# Substitutions in a nanobody designed against a KTSC domain-containing protein

The starting design was a nanobody (VHH) modelled with all three complementarity-determining regions (CDRs) against a KTSC domain-containing protein. All structures and binding effects described here were computed rather than measured.

Target sequence: MALDPIDSDALDGASYDPRTRTLTVSFESGGVYEYYEVDPELVELLERSQPHPWSVVGEDVRAHRFRRIG

Starting binder sequence: QVQLQESGGGLVQPGGSLRLSCAASGFTLSSSAMSWVRQAPGEGREWVSSILKYRGGTWYADSVKGRFTIARDNVKNTLYLLMDSLKSDDTAVYYCAKPFPGTGPDPEYYWGQGTQVTVSS

A model of the two together, with the target as the first chain:
């Protein structure tokens, strides 16, 4: 499920699947990453932390298991 | 400057318990996400558990859920991993890790030197 448009100089966009609890992040600099077992409350924080969501949640998101997919 | 120093590892029998410590300096532990990561001989690094800045949320790998507990002591600025019901598969060097601040896609981390946990049959 795609999130609302992201107003961030770090992120192109993000999407979250609550069934699998997987957050997918696309970076402006390139690269697409899946972060696993991410609680929806952290995704809600990301959404409401515009215009700089990655500076708010990035450390917490990166503390999850991940895989680069693009 | 950020420094992380692990301790508390050792040799333990299956079913035993250990508490690992990670003494942190150069930052306030509660203001950072923190992780425990382990590496067995000949294996890649495996993320074991994390504690988040946001609401102190915790995450555990399926292989350790119900057996391990991550905790932090903000007075001592120390992160803990409480390990119960240890198995031979838990044998590894255990590291604490702090993510770098940054906006890039690749995660970079400060790492400690590691502490060896050996669960012998």

Numbering is sequential along each chain and follows no antibody scheme. The binder centred on the target's helical stretch from Glu59 to Ala63. CDR1 met target Glu59, while CDR2 covered target Asp60, Ala63 and His64 and reached the helix bearing Leu42 and Leu45. CDR3 lay along target Arg62 and the aromatic strand residues Phe27, Tyr33 and Phe66.

Each mutant was made from, and compared with, the best design so far, called the template.

## 1. Tyr54Phe

In the Tyr54Phe mutant, the predicted interaction with the target was preserved. Phenylalanine kept the packing against target Glu41, Leu42 and Leu45 and the backbone hydrogen bond to Asp60. The hydrogen bond to target Arg48 disappeared, as did that between binder Trp59 and target Glu37, suggesting that neither was essential. The starting design remained the template.

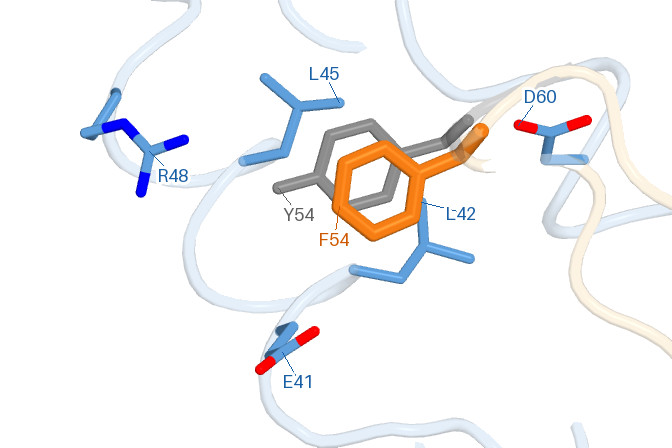
Tyr54Phe, with the old side chain gray, the new one orange, and target Glu41, Leu42, Leu45, Arg48 and Asp60 blue. Here and below, any dashes link polar atoms that lie close in one sampled model; the description keeps to bonds found in a majority of the models.

## 2. Tyr109Asp

Tyr109Asp was predicted to render the binder less potent at binding the target. The CDR3 tyrosine had hydrogen-bonded to the backbone of target Arg62, which the much shorter aspartate might not reach. The mutant could not be placed reliably, so its contacts were unknown.

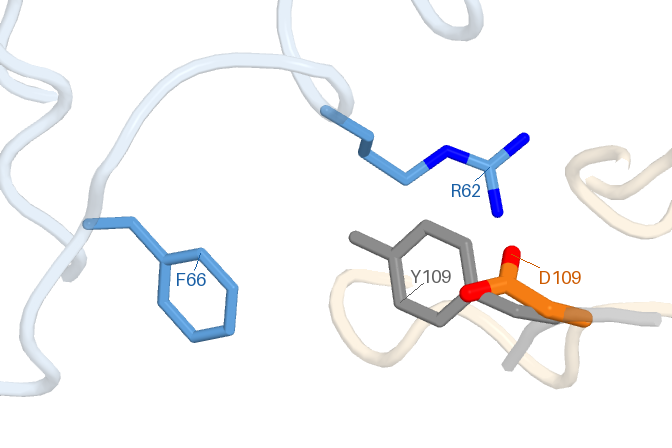
Tyr109Asp beside target Arg62 and Phe66.

## 3. Lys53His, Gly102Tyr and Pro105Leu

Predicted binding after Lys53His, Gly102Tyr and Pro105Leu together was reduced. In the template, binder Lys53 had contacted target Glu59 and Asp60, binder Gly102 had grazed target Trp54 and Arg62, and binder Pro105 had rested on target Phe27 and Tyr33. No dependable arrangement emerged, and the loss could not be assigned to any one substitution.

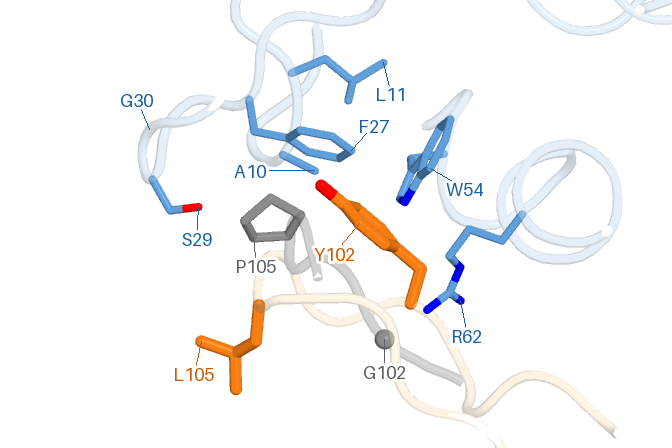
Pro105Leu and Gly102Tyr, overlaid on the template's pose, near target Phe27, Trp54 and Arg62.

## 4. Pro99Leu

In a word, the prediction for Pro99Leu was worse. This CDR3 proline had packed against target Glu59, and the mutant's position was uncertain. Proline restricts the backbone, so replacing it may have loosened the loop as well as altering that contact.

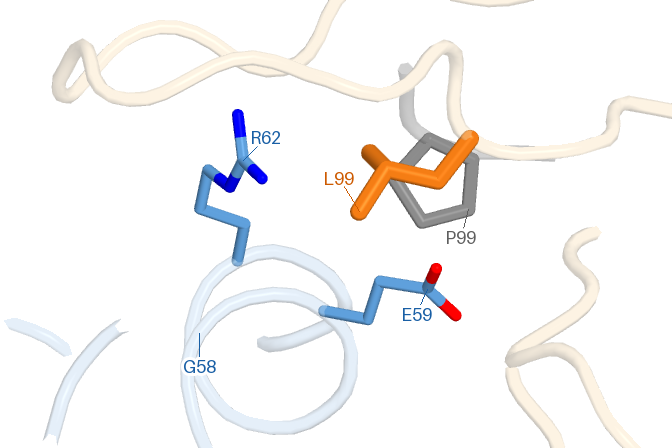
Pro99Leu with target Gly58, Glu59 and Arg62.

## 5. Leu52Arg

On this prediction, Leu52Arg would make binding weaker. The CDR2 leucine had nestled against target Asp60 and His64. Although arginine might seem suited to an acidic neighbour, the complex was poorly defined, perhaps because this space favored a compact hydrophobic group.

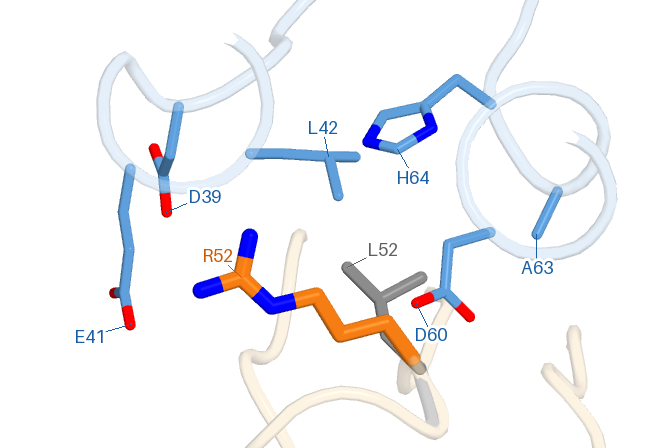
Leu52Arg near target Asp39, Asp60 and His64.

## 6. Asp106His

In the Asp106His mutant, the computed interaction was weakened. The CDR3 aspartate had hydrogen-bonded to target Tyr33, whereas histidine gave no trustworthy model. That bond may have helped position the loop in this template.

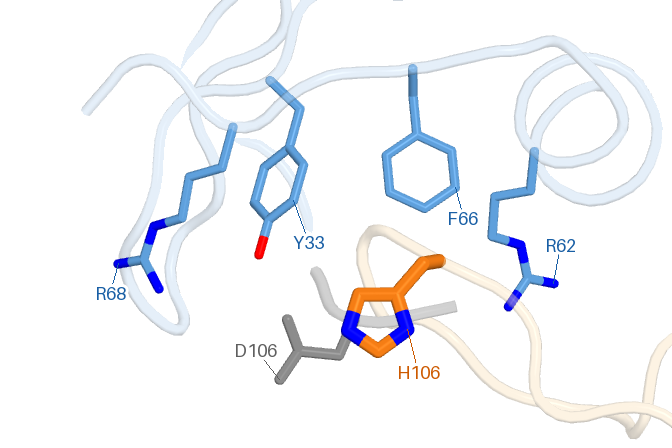
Asp106His among target Tyr33, Arg62, Phe66 and Arg68.

## 7. Gly102Ser

Gly102Ser was expected to leave the nanobody a less potent binder. The CDR3 glycine had only brushed target Trp54 and Arg62, and the mutant's placement was unresolved, so contacts did not explain the loss. Possibly the loop needed a backbone shape that glycine adopts most easily.

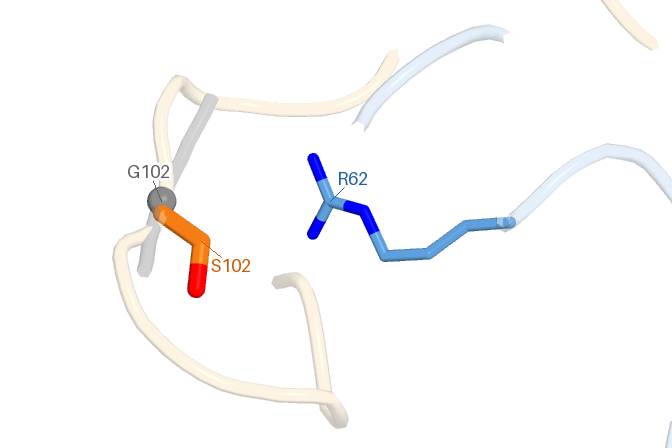
Gly102Ser next to target Arg62.

## 8. Tyr54Asn

After Tyr54Asn, predicted binding was reduced. The CDR2 ring had covered target Glu41, Leu42 and Leu45, and with asparagine no convincing fit was found. Since phenylalanine had been tolerated, this partly hydrophobic patch probably needed the ring more than the hydroxyl.

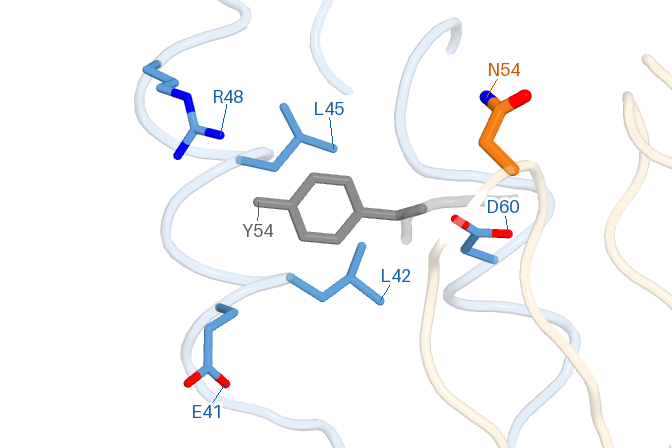
Tyr54Asn, overlaid on the template's pose, facing target Glu41, Leu42 and Leu45.

## 9. Pro105Lys

The computed verdict on Pro105Lys was, in a word, better. This CDR3 position exchanged packing on target Phe27 and Tyr33 for contact with the target's loop residue Ser29, while binder Pro99 gained packing against target Arg62. Releasing the proline's constraint may have let the loop settle more favorably. This mutant became the template.

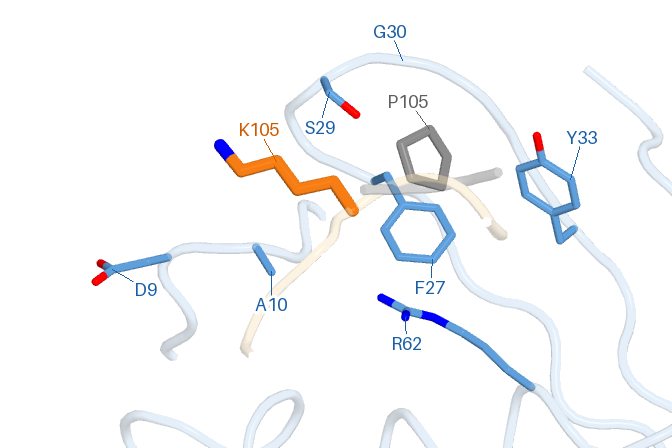
Pro105Lys near target Phe27, Ser29, Tyr33 and Arg62.

## 10. Lys53Ala

Lys53Ala was predicted to make binding weaker than in the new template. Alanine retained the backbone hydrogen bond from CDR2 to target Asp60 but lost lysine's packing against that residue. The long side chain therefore seemed useful, and its positive charge may have suited the acidic surroundings.

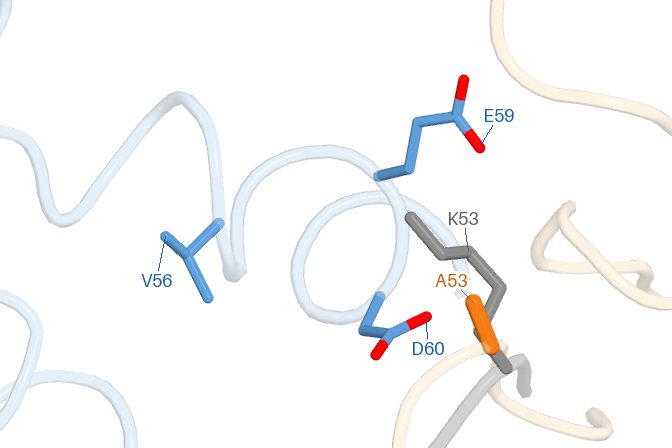
Lys53Ala beside target Val56, Glu59 and Asp60.

## 11. Tyr109Leu

In the Tyr109Leu mutant, the modelled interaction was weakened. In this template, tyrosine both hydrogen-bonded to the backbone of target Arg62 and packed against Arg62 and Phe66. Leucine, like aspartate earlier, left the docking uncertain, suggesting that neither hydrophobicity nor polarity alone could replace a hydroxyl-bearing ring.

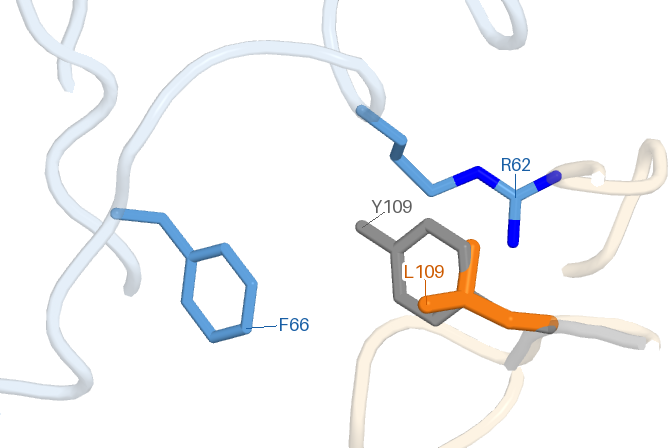
Tyr109Leu with target Arg62 and Phe66.

## 12. Pro99Asp

Pro99Asp was predicted to render the nanobody far less potent at binding. Proline had leaned on target Glu59 and Arg62, and the mutant lacked a credible binding geometry. As with leucine, the backbone constraint was removed, and aspartate may also have been repelled by target Glu59.

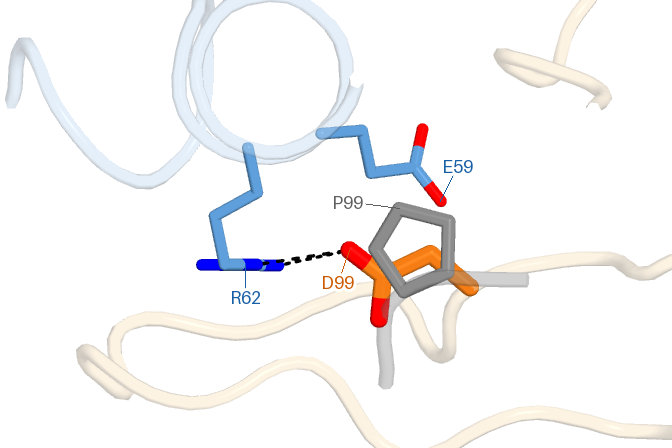
Pro99Asp near target Glu59 and Arg62.

## 13. Lys53Gly

Computed binding after Lys53Gly was greatly reduced. Lysine had supplied packing and a backbone hydrogen bond to target Asp60, and the new contacts could not be established. Glycine fared worse than alanine, perhaps because it added flexibility to CDR2 besides removing the side chain.

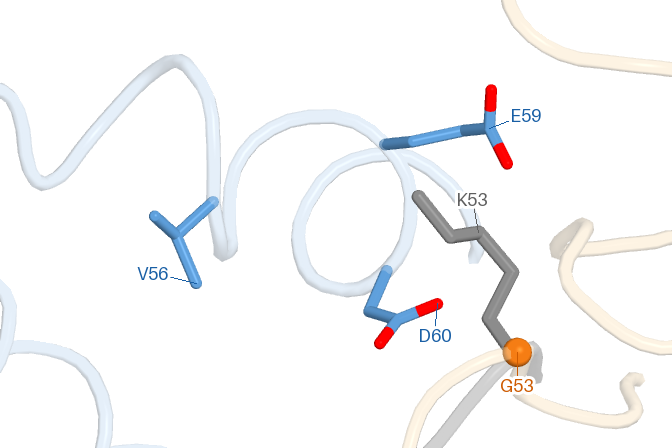
Lys53Gly alongside target Val56, Glu59 and Asp60.

## 14. Thr103Asp

Summed up in a word, the prediction for Thr103Asp was better. Threonine had skimmed target Ala10 and Trp54, and aspartate made similarly faint contact with target Trp54 and Ser55, which explained little. Binder Lys105, however, gained packing against target Phe27, so the benefit may have come from a shift in CDR3. Thr103Asp joined Pro105Lys in the template.

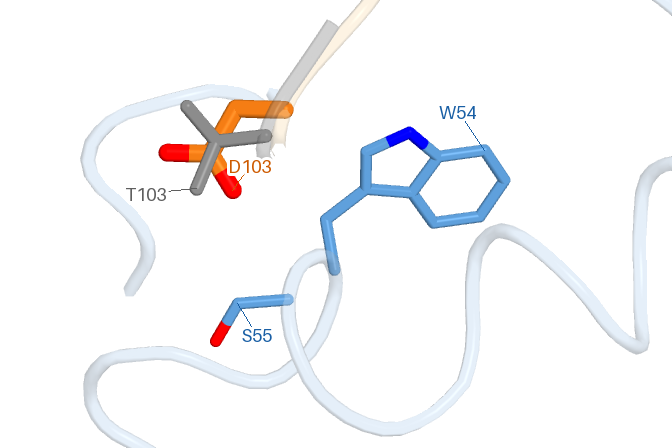
Thr103Asp beside target Trp54 and Ser55.

## 15. Asp106Pro

As modelled, Asp106Pro would make binding weaker. Proline packed against target Phe27, Tyr33 and Tyr35 but gave up aspartate's hydrogen bond to Tyr33. The added packing apparently did not compensate for the lost bond or the stiffer backbone.

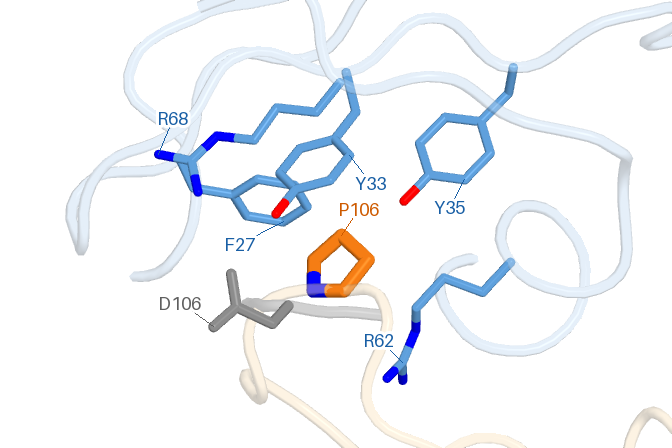
Asp106Pro facing target Phe27, Tyr33 and Tyr35.

## 16. Ser50Leu, Trp59Lys and Lys105Tyr

In the mutant combining Ser50Leu, Trp59Lys and Lys105Tyr, the predicted interaction was strengthened. In CDR2, Leu50 lost serine's hydrogen bond to the backbone of target Ala63 but extended its packing from Ala63 to His64. The binder's framework residue Trp47 took up a hydrogen bond to that backbone and stopped packing against target Phe66.

Binder Lys59 still lay against target Glu37, now hydrogen-bonding to its backbone, and added a salt bridge to target Asp39, a natural pairing for this acidic loop. In CDR3, Tyr105 only grazed target Phe27 and Ser29, where lysine had packed. No substitution could be credited individually, and all three entered the template.

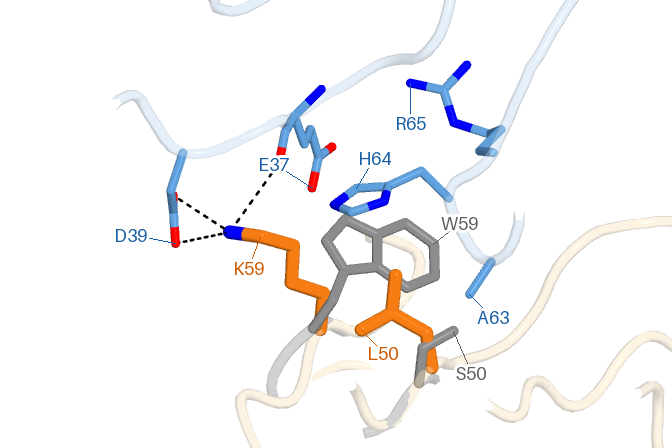
Trp59Lys and Ser50Leu with target Glu37, Asp39, Ala63 and His64.

## 17. Asp106His

Asp106His was predicted to leave the binder about as potent as the updated template. Aspartate by now made only glancing contact with target Ser29, Tyr33, Arg62 and Arg68, while histidine packed against Tyr33 and formed a backbone hydrogen bond to it. Unlike in mutant 6, aspartate had no hydrogen bond to the target to lose, which may explain the different outcome. The template was unchanged.

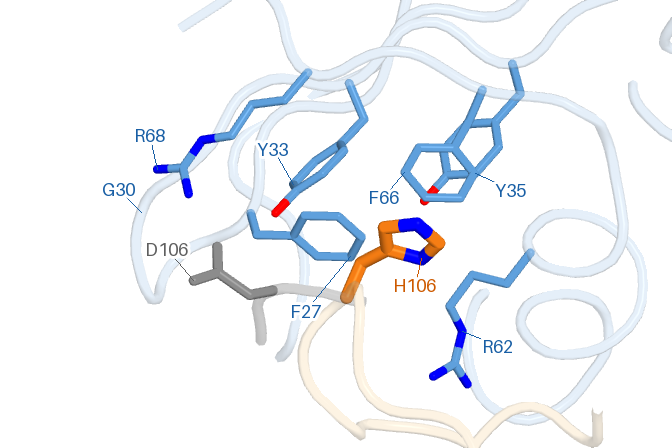
Asp106His near target Phe27, Tyr33, Arg62 and Arg68.

## 18. Asp103Ser

Predicted binding after Asp103Ser was essentially unchanged. Aspartate had lightly touched target Ala10, Phe27 and Trp54, whereas serine packed against Ala10. A negative charge thus seemed unnecessary here, at least in this template, which kept its aspartate.

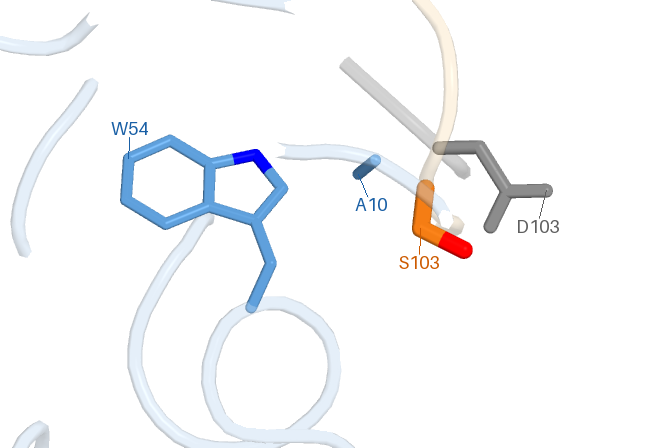
Asp103Ser beside target Ala10 and Trp54.

## 19. Ala33Ile

Put briefly, the prediction for Ala33Ile was far worse. The CDR1 alanine had sat against target Glu59 and Asp60, and the mutant could not be seated with any certainty. The bulky, branched isoleucine probably did not fit so close to the helix.

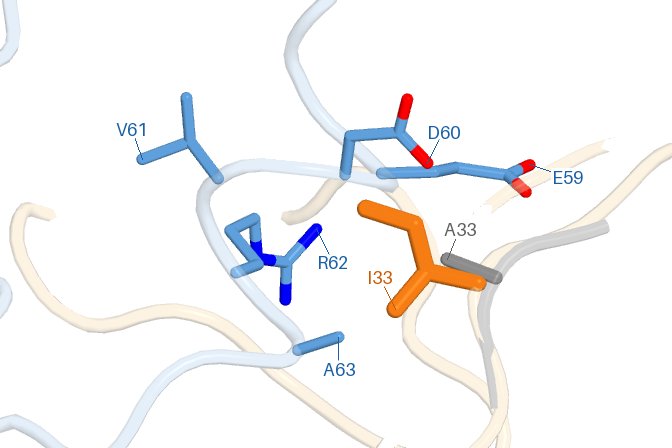
Ala33Ile, overlaid on the template's pose, by the target stretch from Glu59 to Ala63.

## The final design and what the target favored

Mutant 16 was the best design, carrying Ser50Leu, Trp59Lys, Thr103Asp and, by way of lysine, Pro105Tyr. Its predicted binding was far better than that of the starting design, and its interface was modelled with moderate confidence.

Final binder sequence: QVQLQESGGGLVQPGGSLRLSCAASGFTLSSSAMSWVRQAPGEGREWVSLILKYRGGTKYADSVKGRFTIARDNVKNTLYLLMDSLKSDDTAVYYCAKPFPGDGYDPEYYWGQGTQVTVSS

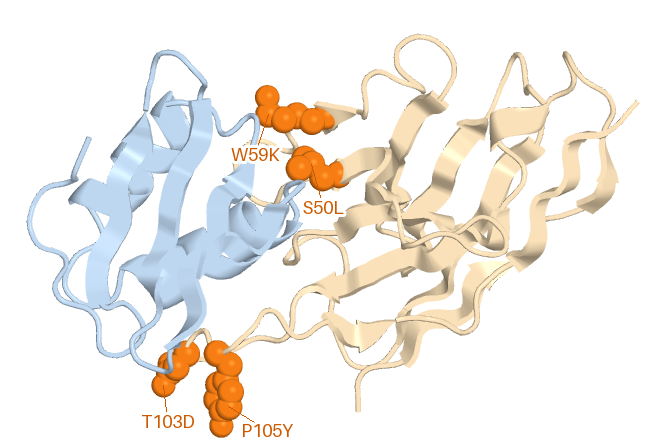
The final complex, with the target pale blue, the binder pale orange and side chains that differ from the start as orange spheres.

The predictions favored a close fit around target Glu59 to His64. On the binder, this meant a small Ala33, a hydrophobic Leu52, a long, positive Lys53, a rigid Pro99, and Tyr109 against target Arg62 and Phe66. They also favored an aromatic ring at binder position 54, over target Leu42 and Leu45, and glycine at binder position 102.

Predicted gains came from around these anchors. Binder Leu50 by target His64 and binder Lys59 by the acidic loop were favored as a set with Tyr105. Binder position 105 improved when lysine replaced proline, position 103 accepted aspartate or serine, and position 106 accepted histidine only in the later template.

The predictions argued most strongly against bulk at binder position 33, glycine at 53 and aspartate at 99. They also disfavored arginine at 52, proline at 106 and loss of the ring at 54 or 109.